Mutating a nanobody against the archaeal protein AMDU4_FER2C00053G0020

A tyrosine stood out from a helix on our target, the archaeal UPF0215 protein AMDU4_FER2C00053G0020, with a valine, two phenylalanines and a tryptophan from the starting nanobody gathered around it. Every structure here, and every gain or loss in binding, was computed rather than measured.

The target sequence was: MKSGLRILGLDDGPFKRDSDTKTVLVGVLMRVNSYVEGISVRNITVDGIDSTETILSMVYGRFREDIDFIMSNGITFAGFNIMDISTINQATGIPIISITRKKPDMDSMFSALELHFSDYAERIEILKKTSVNEIGYDGKKLYINCSGISQNEAIYLIKKTTVMGNIPEPIRMAHLIATAIINGESHGKT

The starting nanobody sequence was: QVQLVESGGGSVQAGGSLRLSCAASGSISSFLVMAWFRQAPGKGREGVAVIFSSAFYFDAVKGRFTISQDNAKNTLYLQMNSLKPEDTAMYYCAARGPGTKVRGRSWDSVFDYWGQGTQVTVSS

The two are predicted to dock like this:
């Protein structure tokens, strides 16, 4: 594994759906198992449609020439602010891997969108673009969705960027930072 | 072979407006992404605006510039309002076509086609 490869890890911060209109989206630029090179913080709208544009602004604004891969904690940020990983890959040329520990319940998500959002059709179309694959990792299951990278390459990169447990460091660090920004502190749990 | 040709550059006083055009030899709707970049003398090339399913603006121009396209005229536009001396640069049109995914770090790796550029000069 080349130590010079750089991964942009993405996660959002906590929020209270009934009272918060915004939360943070955090990007952590990290070398494979070496150190953090940069951190970017943006606001995103709770249940909004701005996550894809926000990530593109993060990539194009400062980091594009420094990023080899993007890793994200799922595709649903700030509730139902759904990231379009295919559009991000196509617009930037950067391979992107979305990772969750829990299997997405697509039927429940479709039902919630139909019930609560007048623009549900557009949000559902983004979800339908996803092809979530279950993989085995360290005796546990992960669920990945990729654009611009094969499943085998994604598994290899996940293994090389994971120090403890089954969550890559760029995502784990983004989670810690996002939680700390909102709550004032965070702890080293995955 | 796809060709991109910019026009509409020129000199204007601060606070003024210009509209840049980028004419394409092929159908503009066949590109995945189109964009405007700029480069001032002695500086690196920087992004201005990107259009794909929606428009994205880099911070230096947000609220002042508008990117748009006209598929019937096969042309990409950049409307530049409230121009500042800092906007003085050579402006380039760029496009990314369909194809295999490319892993790259530079804008030259992301965008397949580039125009020759058009000069914008903003005097104080």

Numbering ran sequentially along each chain, without an antibody scheme. All mutations were in the nanobody, each variant being made from, and compared with, the best design so far, the baseline.

We began with Phe58Ile + Lys101Tyr + Arg105Lys + Ser106Asn, and predicted affinity was lower. Phe58 in CDR2 had rested against the target's Tyr60 and Gly61. Arg105 in CDR3 had formed a salt bridge with target Asp68 and a hydrogen bond to the backbone of target Glu65. Lysine kept the charge but offered fewer hydrogen bond donors. The variant had no reliable placement, so its new contacts were unknown.

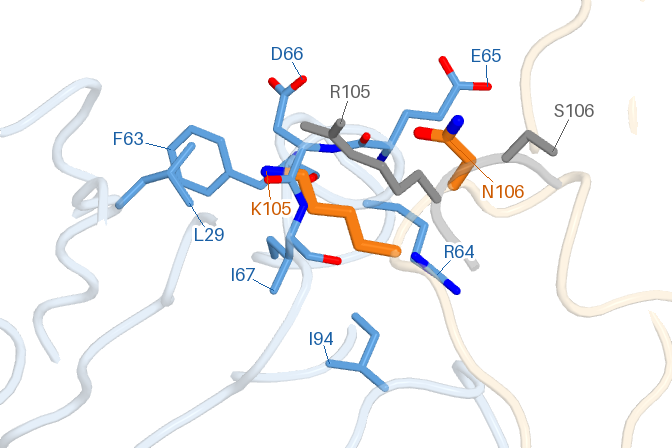
Arg105Lys + Ser106Asn, overlaid on the baseline pose near target Arg64 and Glu65, with old side chains gray, new ones orange and target residues blue. In every panel, a dashed line is a polar contact in that particular model; the text counts only contacts that most of the models share.

Phe58Ile + Arg105Thr + Ser106Asn was predicted to weaken binding greatly. Again the complex was uncertain, but short, neutral threonine could not replace the salt bridge to target Asp68, which may explain the steeper fall.

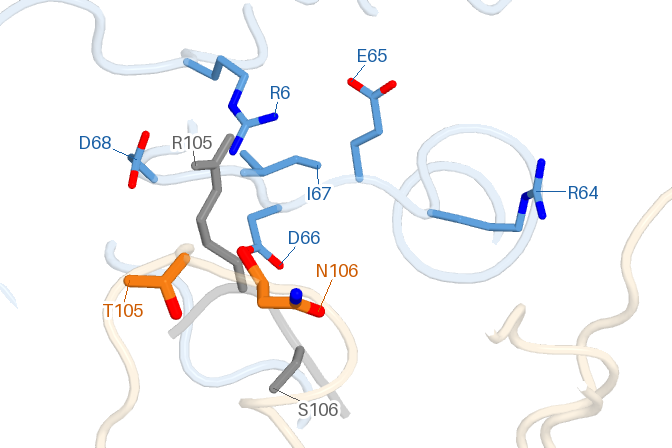
Arg105Thr + Ser106Asn near target Arg6, Glu65 and Asp68.

Lys101Gln + Arg105Trp was less likely to bind, by the model, and found no clear position. This time Phe58 was intact, and Lys101 had made no lasting contact, so suspicion fell on exchanging arginine for an uncharged ring beside the target's acidic residues.

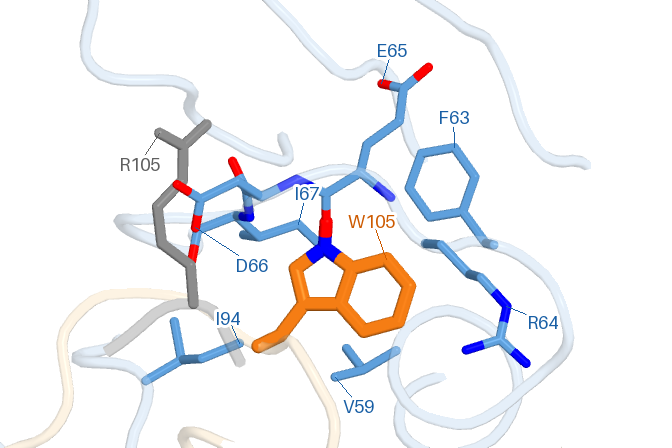
Arg105Trp near target Phe63, Arg64 and Glu65.

With Val50Asn + Phe58Pro, predicted affinity was much lower. Both original side chains had pressed against target Tyr60. No dependable structure emerged, but a polar asparagine and a backbone-constraining proline plausibly spoiled that hydrophobic cover.

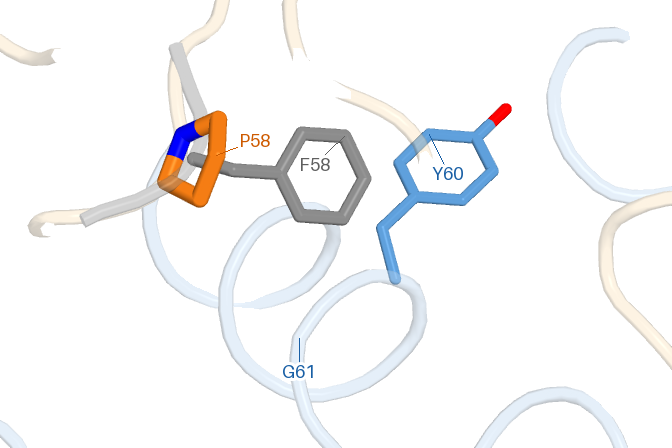
Phe58Pro, overlaid on the baseline pose beside target Tyr60 and Gly61.

Phe56Met + Gly104Phe lowered predicted affinity. Phe56 had lain against target Ser57 and Tyr60, while the backbone of Gly104 had hydrogen-bonded to target Arg64. Losing a flat ring or crowding the loop could each have hurt, and the new arrangement was too uncertain to tell.

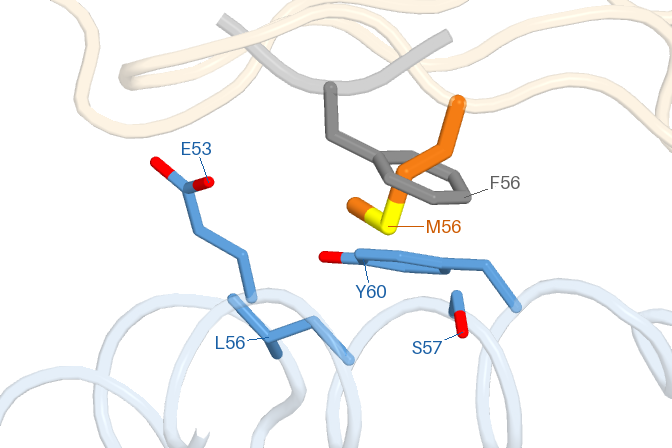
Phe56Met near target Leu56, Ser57 and Tyr60.

Leu32Ile + Phe52Arg + Ala55Gly + Arg96Lys was predicted to strengthen binding, and became the baseline. Phe52 had touched target Leu56 and Thr87; arginine kept the latter contact and formed a salt bridge with target Glu53. In CDR1, Ile32 settled against target Gln90 and Ala91, where leucine had only grazed Gln90. Gly55 made no stable contact, and Lys96 lost arginine's hydrogen bond to the target's Gln90 backbone.

The nanobody also shifted, bringing its Ser53 against target Glu53, its Val102 against target Gly93, and its Gly99 backbone into a hydrogen bond with target Gln90. Charge pairing and closer packing probably helped, though no single mutation could take the credit.

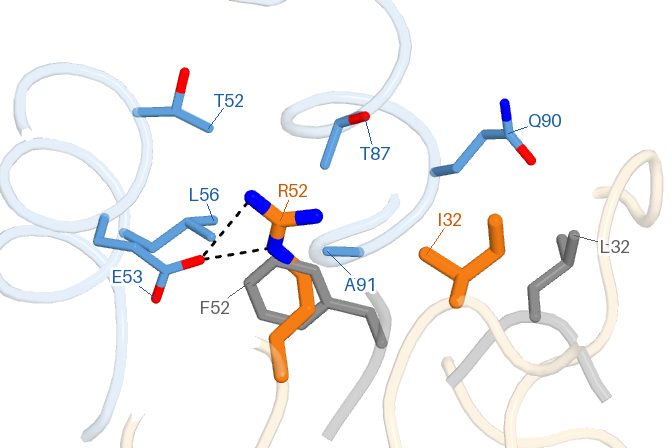
Phe52Arg + Leu32Ile near target Glu53, Thr87, Gln90 and Ala91.

Gly104Arg + Val110His was far less likely to bind, by the model. Gly104 now only brushed target Arg64, and Val110 sat against target Thr92. Without a trustworthy structure, we could only suspect repulsion between the arginines, or a poor fit for the larger, more polar histidine.

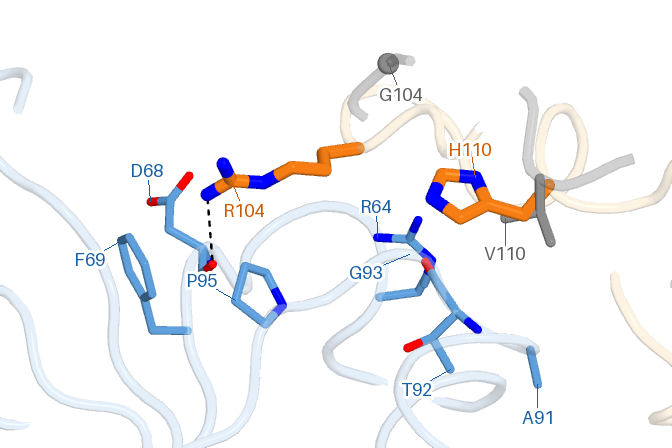
Gly104Arg + Val110His near target Arg64, Asp68 and Thr92.

For Ile32Val + Ser54Asp + Arg105Ile, predicted affinity fell sharply, and the placement was unresolved. The mutations shortened a side chain touching target Ala91, put a negative charge near target Glu53, and removed the charged partner of target Asp68. Any of these could have contributed.

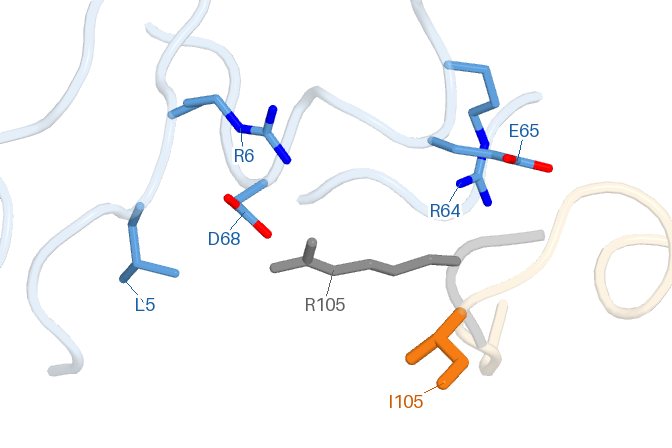
Arg105Ile, overlaid on the baseline pose near target Arg6, Arg64 and Asp68.

Ser106Tyr + Val110Gln was predicted to weaken binding severely. Ser106 had only skimmed target Arg64 and Glu65. Tyrosine may have been too bulky there, or glutamine too polar to replace valine against target Thr92, but the new contacts could not be established.

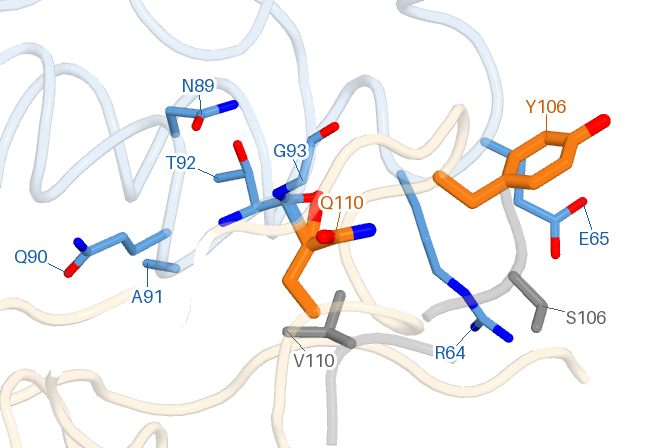
Ser106Tyr + Val110Gln near target Arg64, Glu65 and Thr92.

Arg105Gln + Trp107Val + Val110Thr gave much lower predicted affinity and no convincing complex. Trp107 had spread across target Tyr60 and Arg64. Shrinking it, while neutralizing position 105 and making position 110 polar, probably loosened several CDR3 contacts together.

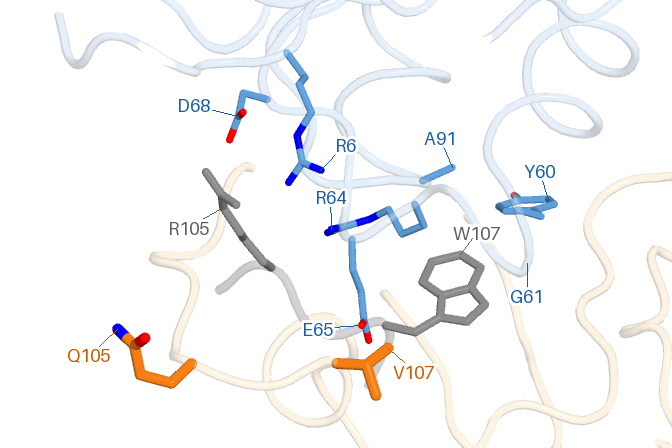
Arg105Gln + Trp107Val, overlaid on the baseline pose near target Tyr60, Arg64 and Asp68.

With Arg52Phe + Ser53Ala + Arg105Phe, the model made binding far less likely. The two arginines had paired with target Glu53 and Asp68. Phenylalanine could sustain neither salt bridge, a reasonable explanation even though the variant's position remained unclear.

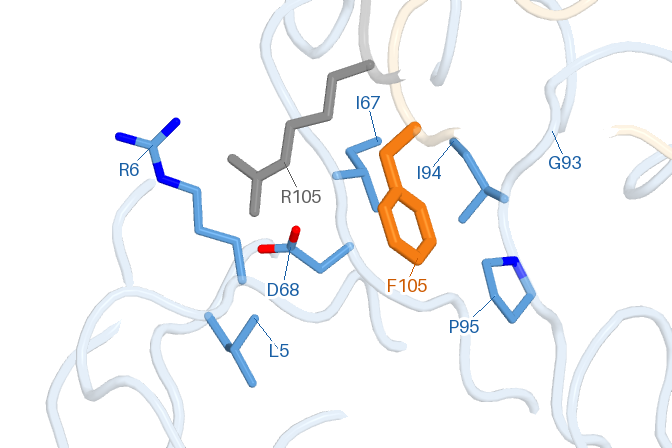
Arg105Phe near target Arg6, Asp68 and Pro95.

Arg52Leu + Ser106Gln had lower predicted affinity. Leucine found hydrophobic contacts with target Leu56 and Ala91, but gave up target Thr87 and the salt bridge to Glu53. Gln106 scarcely reached target Glu65. The nanobody's Ser53 also lost its packing against target Glu53, and its Gly99 lost the bond to target Gln90. The new packing apparently did not repay those losses.

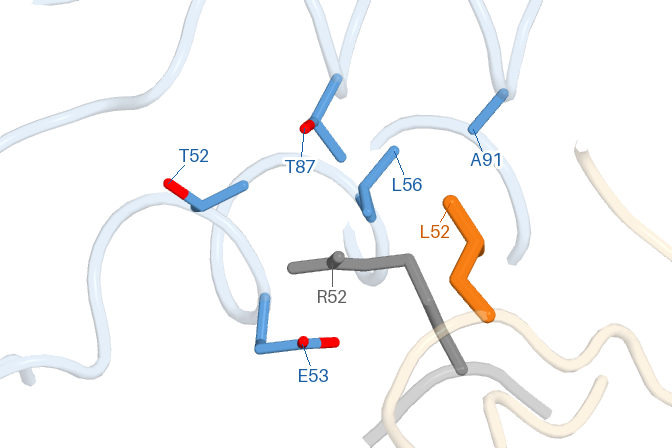
Arg52Leu near target Glu53, Leu56 and Ala91.

Arg105Leu + Ser106Gly was predicted to weaken binding markedly. Leucine had no charge to offer target Asp68, and glycine may have made the loop floppier, although there was no reliable structure to check.

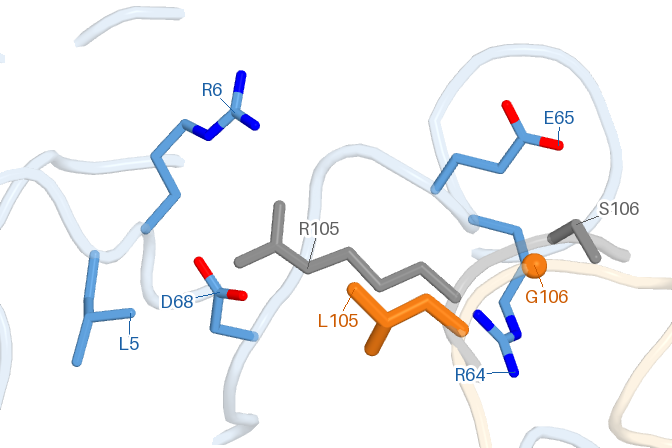
Arg105Leu + Ser106Gly, overlaid on the baseline pose near target Arg64, Glu65 and Asp68.

For Ser53Lys + Ser106Thr + Trp107Leu, predicted affinity was far lower, and the geometry was uncertain. Lysine might have seemed a natural partner for target Glu53, but perhaps it was too long for the space serine had occupied. Threonine added a branch near target Glu65, and leucine offered target Tyr60 and Arg64 less surface. These effects could not be separated.

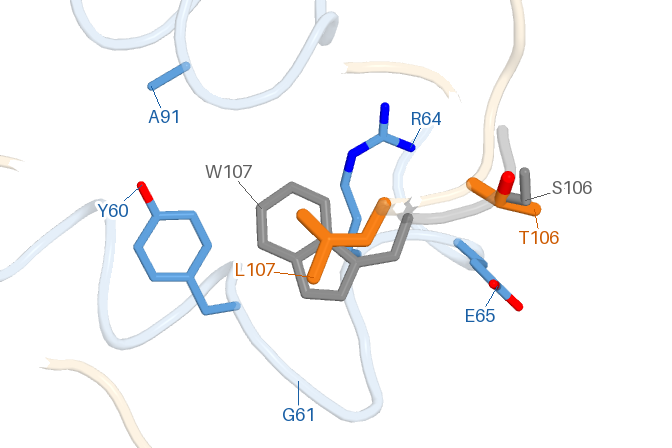
Ser106Thr + Trp107Leu, overlaid on the baseline pose near target Tyr60, Arg64 and Glu65.

For Gly99Asn + Ser106Arg + Trp107Leu, predicted affinity was higher, and this became the baseline. Leu107 still lay against target Tyr60, though no longer against Arg64. Asn99 lost glycine's hydrogen bond to target Gln90, and Arg106, like serine, only grazed target Arg64 and Glu65. The contacts did not explain the gain. Still, leucine was tolerated here, which suggested that the previous loss involved Ser53Lys or Ser106Thr.

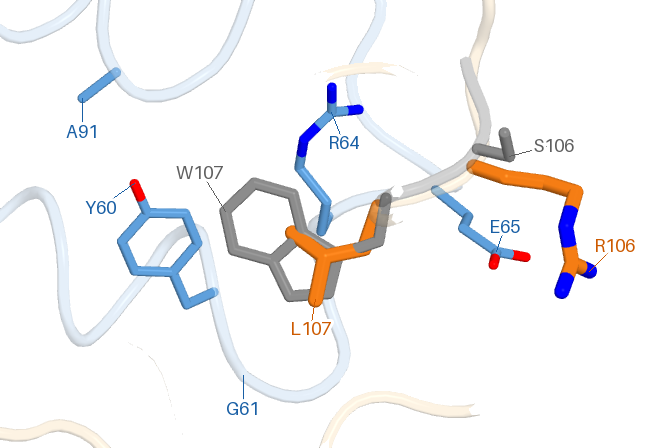
Ser106Arg + Trp107Leu near target Tyr60, Arg64 and Glu65.

Ser53Thr + Tyr57Val was predicted to strengthen binding greatly, and was kept. Where serine had simply leaned on target Glu53, threonine hydrogen-bonded to it through both side chain and backbone. The backbones of the nanobody's Arg52, Ser54 and Gly55 joined in, while Arg52 lost its salt bridge and packing there, and Phe56 lost contact with target Gly61. The loop seemed to have closed around the carboxylate, a good acceptor for several donors at once. Position 57 had no steady target contact before or after, but valine might have helped shape the loop, so the credit belonged to the pair.

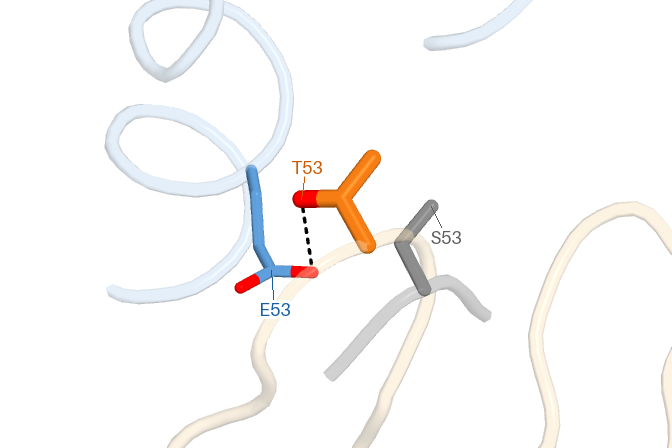
Ser53Thr beside target Glu53.

That variant was the best overall, with predicted affinity far above the start. It carried Leu32Ile + Phe52Arg + Ser53Thr + Ala55Gly + Tyr57Val + Arg96Lys + Gly99Asn + Ser106Arg + Trp107Leu.

Its sequence was: QVQLVESGGGSVQAGGSLRLSCAASGSISSFIVMAWFRQAPGKGREGVAVIRTSGFVFDAVKGRFTISQDNAKNTLYLQMNSLKPEDTAMYYCAAKGPNTKVRGRRLDSVFDYWGQGTQVTVSS

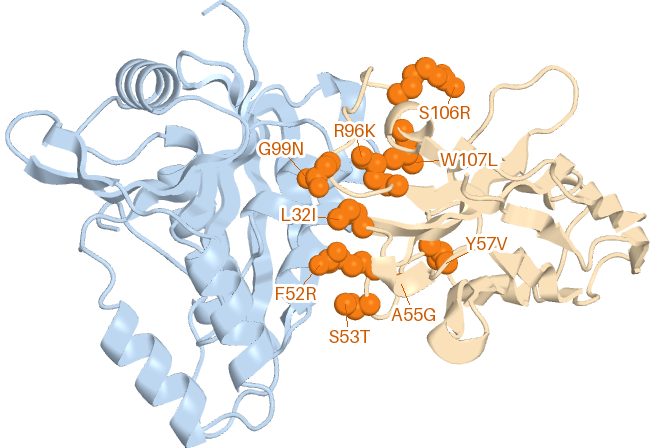
The whole final complex, with the target pale blue, the nanobody pale orange and side chains that differ from the start as orange spheres.

So what did this target want? Around its Glu53, the predictions favored backbone hydrogen bonds from nanobody positions 52 to 55, with small hydroxyl side chains at 53 and 54. Around its Tyr60, they favored hydrophobic cover, finally supplied by the nanobody's Val50, Phe56, Phe58, Leu107 and Val110; position 107 did not need to be aromatic. For its Asp68 and the nearby backbone, they favored arginine at 105. The nanobody's Ile32, Arg52 and Val102 added packing along the target's stretch from Thr87 to Gly93, and its Asp59 paired with target Arg62.

The predictions disfavored every variant that replaced Arg105 or Arg52, removed a ring at 56 or 58, enlarged Gly104, or made position 50 or 110 polar. Those mutations always came with others, so their individual costs remained unknown, but they were the ones to avoid first.